A minibinder for a DUF4890 domain-containing protein

Let's begin with the surface the binder covers. Our target is a DUF4890 domain-containing protein, and the site is mostly helical, with a cluster of methionines and a phenylalanine among positively charged lysines and arginines. Every structure and outcome here is computed, and none has been measured in an experiment.

Here is the target: MINLAKLGTTLIVLFMGQWAAAQQMDPKKMADNQTQMMTEALILSEEQEEQVAELNLKYSERQAILLNQKGSMFSKMGDMKKIAKEKNAELELVLTAEQMKKYKEEVQPKMRNQMRKRM

And here is the starting binder, 93 residues long: SDAEDARVARAIFDAAFNAAAERLKRKLQGGEPVDMDDFVDDVKETARRLARQLGADSPEVRRHLEELFRKLERFVGDDPDMALDFLIIMLLA

In silico complex, binder last:
């Protein structure tokens, strides 16, 4: 008898790999991952989760547009900083000061490590 | 002209930036620690070397390069973690 648990585990790993790659290129999937990570780490209320999901999608779409534009890598970094500043300003209207601190100090590094693993 | 010198400096800077970014990518893939101050130094050293190799190492081009180096230094110095995040995002693209 084939071990179905081992087959299921292998398929999950393959899908997680493709899901992660699609997430890097698909702004909606990137936004959904960010919202899930923030909800779990910051213990978002239902209302906060809805507002954060909207903001994550809005800014993931703006980032995707910027990355597809022509231009130097350094000039794009400047535009990405502007996008990040605007997003953080809107998140501060939704998150408590404690949640915002935790987002910057704990969640953003986890997002960075997740992206690093895909390199 | 000054406009031409600025364009030459930007082209050299962009090439140096891209080369340093590729070296940073290899460090990340190898699990090596990354220091954003070292990245900035790599860009500066590479740009200066490129200017000399291309015969574009005039005082005017160097002045424009130094302005671009200050912008890079401020950008990275303000938030090194954010600068690294943006580099990783662009290198994955």
């Amino acid at each position: 008898m084939i071990n179905l648990a081992k087959l299921g585990t292998t398929l999950i790993v393959l899908f997680m790999g493709q899901w992660a790659a699609a997430q890097q290129m698909d702004p909606k999937k990137m936004a959904d991952n960010q919202t899930q990570m923030m909800t779990e780490a910051l213990i978002l209320s239902e209302e906060q989760e809805e507002q954060v999901a909207e903001l994550n999608l809005k800014y993931s779409e703006r980032q995707a547009i910027l990355l597809n534009q022509k231009g130097s890598m350094f000039s794009k970094m400047g535009d990405m900083k502007k996008i990040a500043k605007e997003k953080n300003a809107e998140l501060e209207l939704v998150l408590t000061a404690e949640q915002m601190k935790k987002y910057k100090e704990e969640v953003q590094p986890k997002m960075r490590n997740q992206m690093r693993k895909r390199m | 002209s000054d406009a031409e010198d600025a364009r030459v400096a930007r082209a050299i800077f962009d090439a140096a930036f891209n080369a340093a970014a590729e070296r940073l990518k290899r460090k990340l893939q190898g699990g090596e620690p990354v220091d954003m101050d070292d990245f900035v130094d790599d860009v500066k050293e590479t740009a200066r070397r490129l200017a000399r190799q291309l015969g574009a190492d005039s005082p005017e081009v160097r002045r424009h390069l130094e302005e671009l180096f200050r912008k890079l230094e401020r950008f990275v110095g303000d938030d090194p973690d954010m600068a690294l995040d943006f580099l990783i995002i662009m290198l994955l693209a």

The binder's first and third helices meet around target Phe74. Its fourth helix lies across target Met77 and Met80 and reaches the stretch from Arg112 to Met119, whose far end the first helix also touches. A script chooses the changes, always in the binder, and we compare each design with the best so far, which we call the parent.

1. Phenylalanine in place of Leu72, with asparagine in place of Asp78, is predicted to be neutral for binding. The new ring rests against target Phe74 as the leucine does, while the asparagine gives up a salt bridge to target Lys81. Either that bridge matters little or the changes offset each other. We keep the parent.

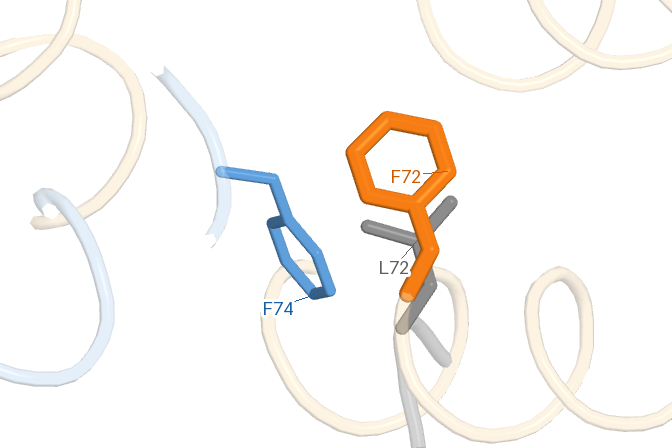
Phenylalanine in place of Leu72 beside target Phe74, with the old side chain gray, the new one orange and the target blue. Here and below, any dashes link polar atoms that lie close in one sampled model; some don't hold up in repeat predictions, and the text doesn't count them.

2. What glycine in place of Asp14 and leucine in place of Phe17 do, basically, is reduce predicted binding. Glycine lets go of target Ser72, and leucine keeps target Met73 and Phe74 but no longer reaches Met77. The smaller side chains probably cover this patch less well, though we can't apportion the blame. Both are dropped.

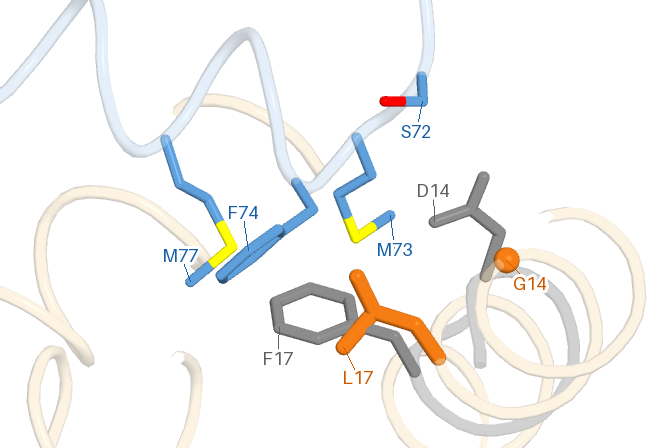
Leucine in place of Phe17 and glycine in place of Asp14, with target Ser72, Met73, Phe74 and Met77.

3. With tryptophan in place of Lys71 and asparagine in place of Phe86, the binder is expected to bind more tightly. Tryptophan offers target Phe74 a broad aromatic face where the parent offers a flexible chain. Binder Phe86 touches target Met77, Met80, Lys81 and Ala84, and asparagine keeps only Met80. Elsewhere, binder Asp14 gains a hydrogen bond to target Ser72. Perhaps redistributing the bulk seats the binder better, but neither change is isolated. Both go into the new parent.

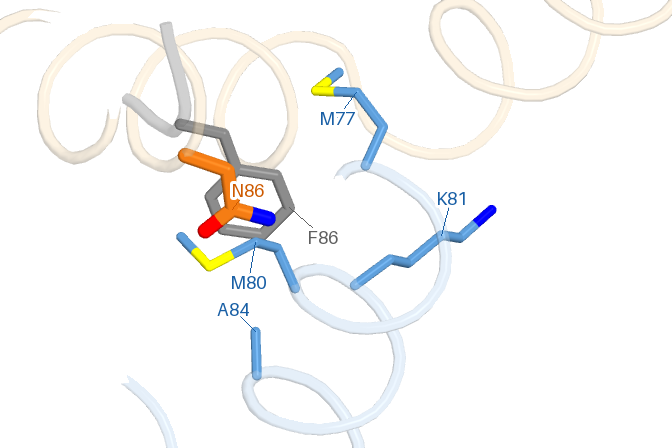
Asparagine in place of Phe86, with target Met77, Met80, Lys81 and Ala84.

4. Putting aspartate in place of Asn18 should make binding no different. Either side chain only grazes target Met73. A backbone hydrogen bond appears between binder Glu32 and target Arg116, to no evident benefit, and the parent stays.

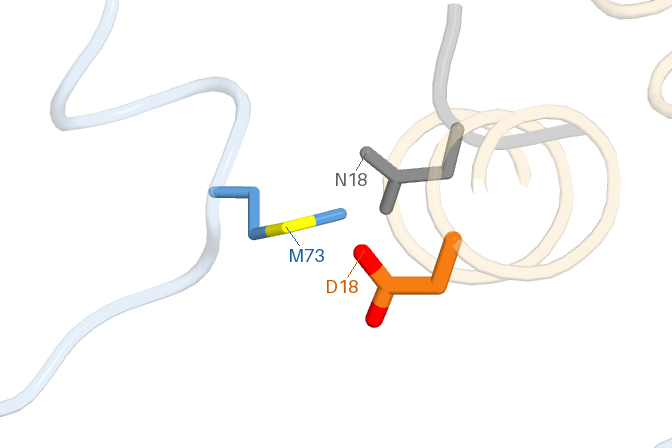
Aspartate in place of Asn18, with target Met73.

5. The computed verdict on arginine in place of Ala19 is unchanged binding. Neither residue makes lasting contact with the target, which is presumably why a long, charged side chain is tolerated here. We leave it behind.

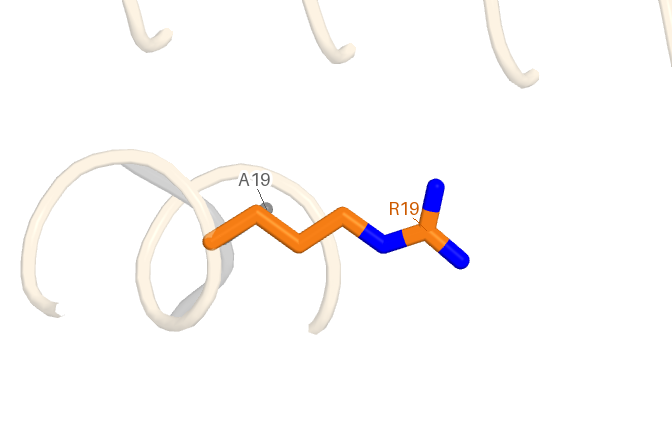
Arginine in place of Ala19, with no target residue near enough to draw.

6. Tyrosine in place of Asp78 and valine in place of Leu87 may, by prediction, leave the binder as potent as the parent. Tyrosine trades the salt bridge for packing against target Lys81 and Lys85, whose hydrocarbon stems can support a ring. Valine loses only a glancing touch on target Met73 and Met77. It looks like an even exchange, and neither is kept.

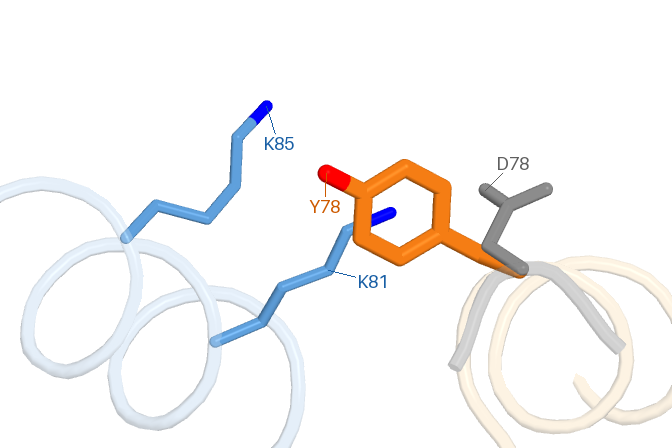
Tyrosine in place of Asp78, with target Lys81 and Lys85.

7. Applied to this binder, glutamine in place of Asp81 and aspartate in place of Met82 are predicted to be severely detrimental. Glutamine adds a hydrogen bond to target Arg112. But where methionine lies along target Lys81, Ala84 and Lys85, the short aspartate hardly reaches the surface. That lost packing is the likelier cause, despite a charge that complements the lysines. The parent stands.

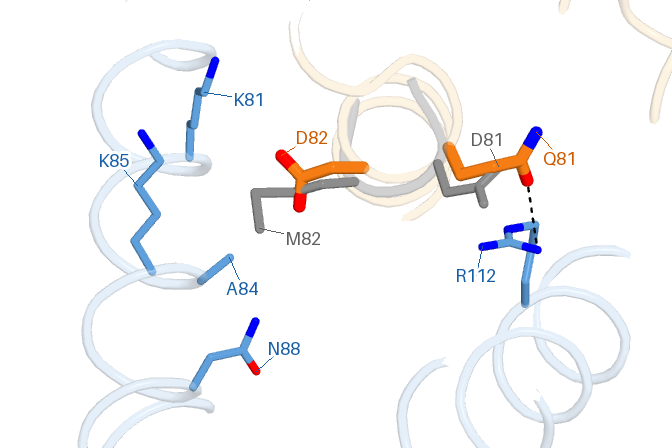
Aspartate in place of Met82 and glutamine in place of Asp81, with target Lys81, Ala84, Lys85, Asn88 and Arg112.

8. What alanine in place of Leu28 and phenylalanine in place of Leu84 do is sharply reduce modelled binding. Alanine still touches target Arg116 and Met119 but loses the backbone hydrogen bond to Arg116. Phenylalanine stays against target Arg112, while binder Ile88, Leu91 and Leu92 lose touch with target Arg112, Met119 and Arg118, respectively. This whole end of the interface seems to loosen, and we discard both changes.

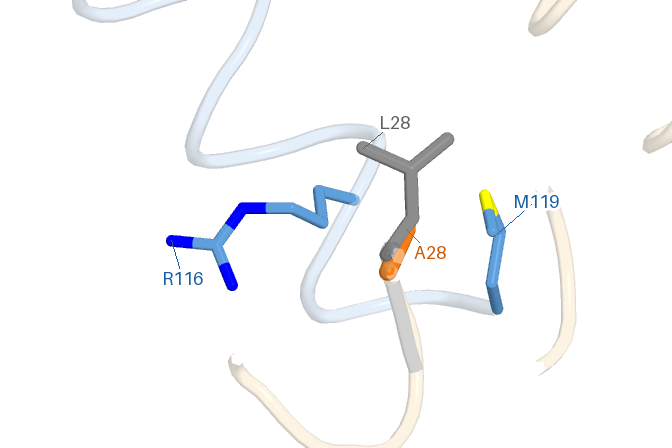
Alanine in place of Leu28, with target Arg116 and Met119.

9. With aspartate in place of Asn18 and glutamine in place of Phe75, we expect tighter binding. The aspartate alone is neutral on this same parent, which points to the glutamine. Notice that it only brushes the target, whereas the phenylalanine presses on target Met77, Gly78 and Lys81. Binder Trp71 now reaches target Met77 and Gly78, and binder Leu72 also reaches that methionine, so removing the ring may let its neighbours settle in. Both changes carry forward.

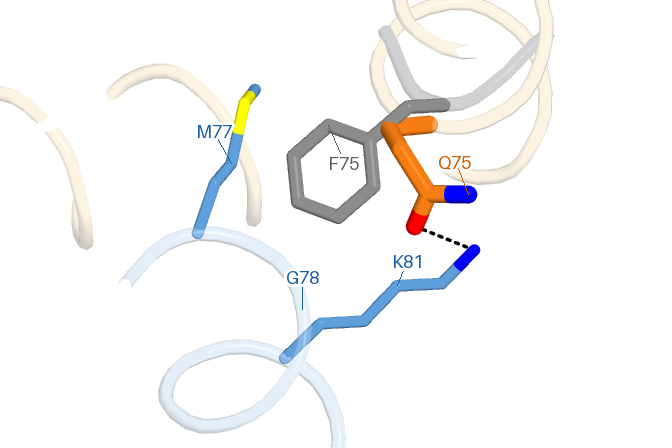
Glutamine in place of Phe75, with target Met77, Gly78 and Lys81.

10. Adding leucine in place of Arg10 and tyrosine in place of Gly31 should make no difference to predicted binding. Leucine keeps the contact with target Phe74, and tyrosine reaches from a loop onto target Arg116. Other contacts come and go, apparently balancing out, so we stay with the parent.

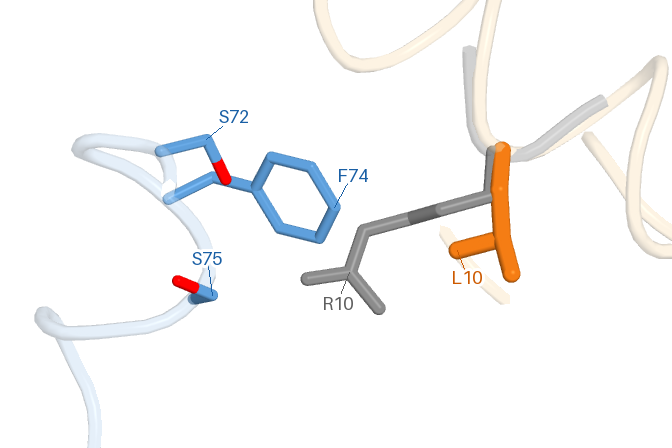
Leucine in place of Arg10, with target Ser72, Phe74 and Ser75.

11. The verdict on aspartate in place of Asn86 and phenylalanine in place of Leu92 is reduced binding in the prediction. In this parent, Asn86 hydrogen-bonds to the backbone of target Met80; with aspartate, the bond shifts to target Lys81. Phenylalanine leaves target Met115 and Arg118 for Arg116, and the binder's first helix loses contacts with target Met119. Either change could be responsible, and neither is kept.

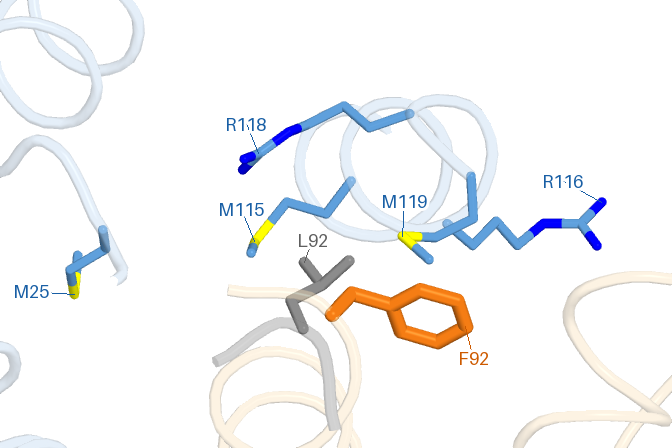
Phenylalanine in place of Leu92, with target Met115, Arg116, Arg118 and Met119.

12. Leucine in place of Lys25 and arginine in place of Leu84 are predicted to render the binder far less potent than the parent. Position 25 still meets target Met119, though binder Leu28 and Gln29 lose contacts there. At position 84, packing against target Arg112 gives way to two positive charges side by side. Repulsion is a plausible cause, and we drop the pair.

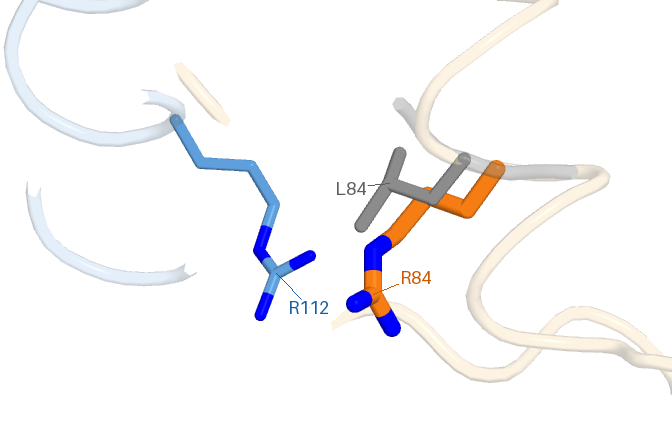
Arginine in place of Leu84, with target Arg112.

13. Isoleucine in place of Phe13 is predicted to be beneficial for binding. Both side chains reach from the first helix to target Phe74, but with isoleucine, binder Leu72 touches that ring too. A slimmer hydrophobic residue may let the ring nestle between the binder's helices. This design becomes the parent.

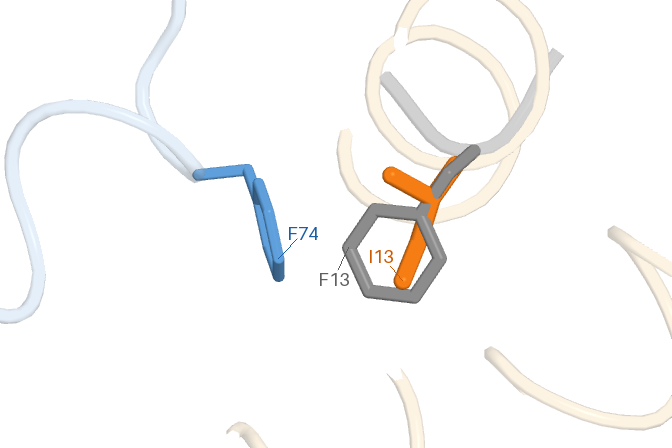
Isoleucine in place of Phe13, with target Phe74.

14. What aspartate in place of Arg10 does, basically, is leave computed binding as it is. Arginine leans on target Phe74, and aspartate finds no stable partner. Since the design with leucine here is also neutral, that contact looks dispensable. The parent is retained.

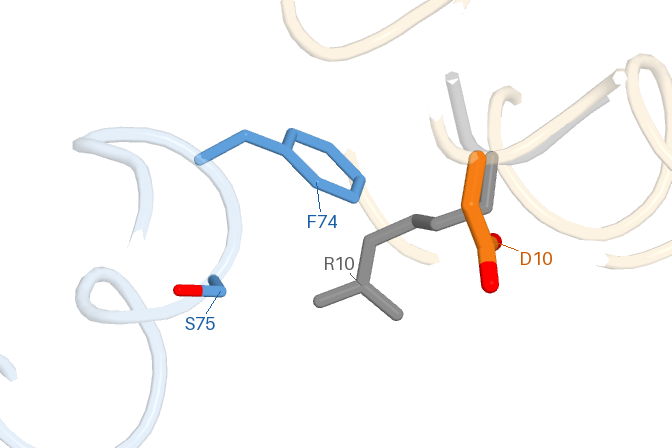
Aspartate in place of Arg10, with target Phe74 and Ser75.

15. With isoleucine in place of Leu28 and methionine in place of Asn86, the binder is expected to bind less tightly. Isoleucine still sits against target Arg116 and Met119, but without the backbone hydrogen bond to Arg116. Methionine touches target Met80 and Lys81, but lacks asparagine's bond to the Met80 backbone. Packing may not make up for those bonds, and both changes are set aside.

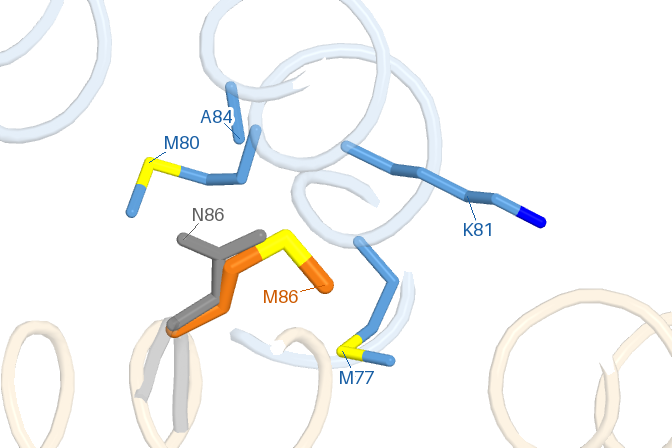
Methionine in place of Asn86, with target Met77, Met80, Lys81 and Ala84.

16. Putting glutamate in place of Leu92 should make modelled binding no different. Near the binder's tip, leucine's packing against target Met115, Arg118 and Met119 is exchanged for a salt bridge to Arg118. The charge pair seems to repay the loss and no more, so we keep leucine.

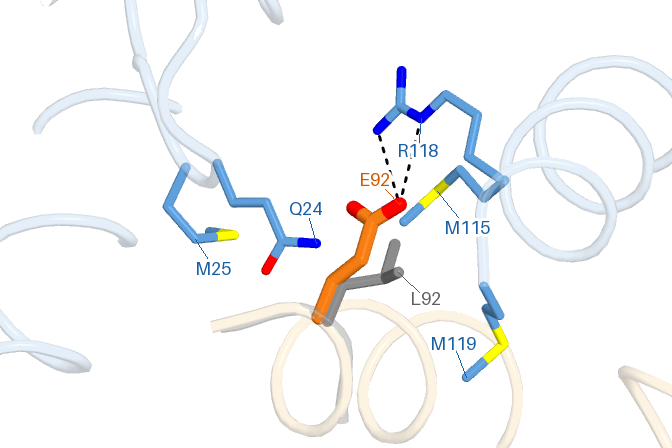
Glutamate in place of Leu92, with target Met115, Arg118 and Met119.

17. The predicted verdict on methionine in place of Ile13 is unchanged binding. Both contact target Phe74, which fits the idea that this spot suits a hydrophobic side chain without a ring. Isoleucine stays.

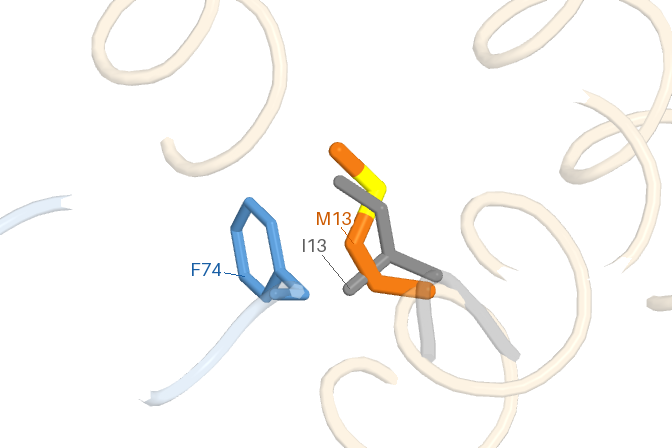
Methionine in place of Ile13, with target Phe74.

18. Phenylalanine in place of Leu28 is expected to leave the binder equally potent. It preserves the packing against target Arg116 and Met119 and the backbone hydrogen bond, and also reaches target Arg112. Holding the existing arrangement may be what counts here. We don't take it forward.

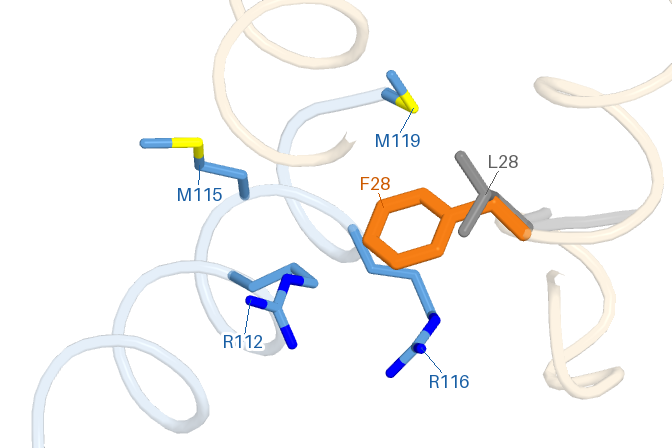
Phenylalanine in place of Leu28, with target Arg112, Met115, Arg116 and Met119.

19. Glutamine in place of Lys25, with histidine in place of Gln75, is predicted to be neutral for binding. Position 25 keeps its contact with target Met119. In this parent, Gln75 hydrogen-bonds to target Lys81; histidine lies against target Met77 and Lys81, with hydrogen bonds to both that involve backbone atoms. Another polar residue seems to serve as well, and the parent remains.

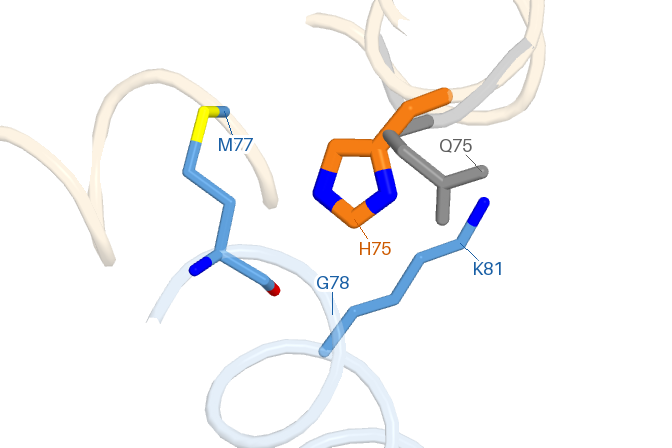
Histidine in place of Gln75, with target Met77, Gly78 and Lys81.

So the best overall is design 13: SDAEDARVARAIIDAAFDAAAERLKRKLQGGEPVDMDDFVDDVKETARRLARQLGADSPEVRRHLEELFRWLERQVGDDPDMALDNLIIMLLA

It carries Ile13, Asp18, Trp71, Gln75 and Asn86. It is predicted to bind far better than the starting binder, and its interface is modelled with confidence.

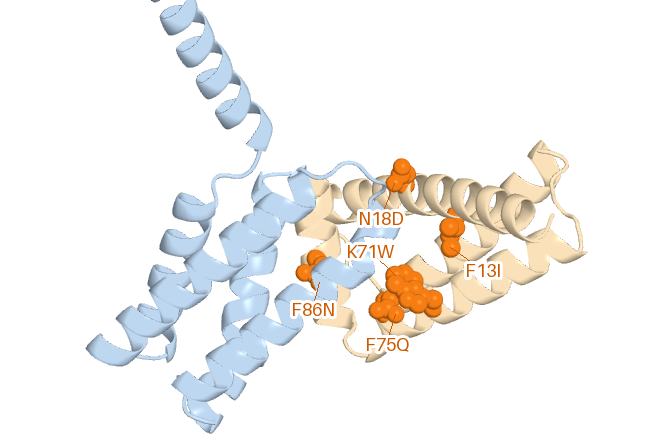
The final complex, with the target pale blue, the binder pale orange and the side chains that differ from the start as orange spheres.

What does this target want from a binder? Around target Phe74 and Met77, the predictions favor a hydrophobic cradle with room to settle: binder Phe17, Trp71 and Leu72, with isoleucine or methionine at 13 and a polar residue at 75. Beside it, binder Asp14 hydrogen-bonds to target Ser72. In the middle of the site, they favor binder Asn86 against target Met80, and binder Met82 along the target's lysines. Toward target Arg112 through Met119, they favor leucine at binder position 84 and leucine or phenylalanine at 28, with binder Ile88 through Leu91 providing a hydrophobic face that these designs never vary. Binder position 92 takes leucine or glutamate, and positions 10, 18, 19 and 78 appear tolerant.

The predictions argue against phenylalanine at binder position 13, and probably at 75. They also caution against shrinking binder residues 14, 17, 28 or 82, putting a positive charge at 84 or a ring at 84 or 92, and replacing Asn86, though all of those warnings come from paired changes. Throughout, how well neighbouring side chains fit together seems to matter more than how much of the target any one of them touches.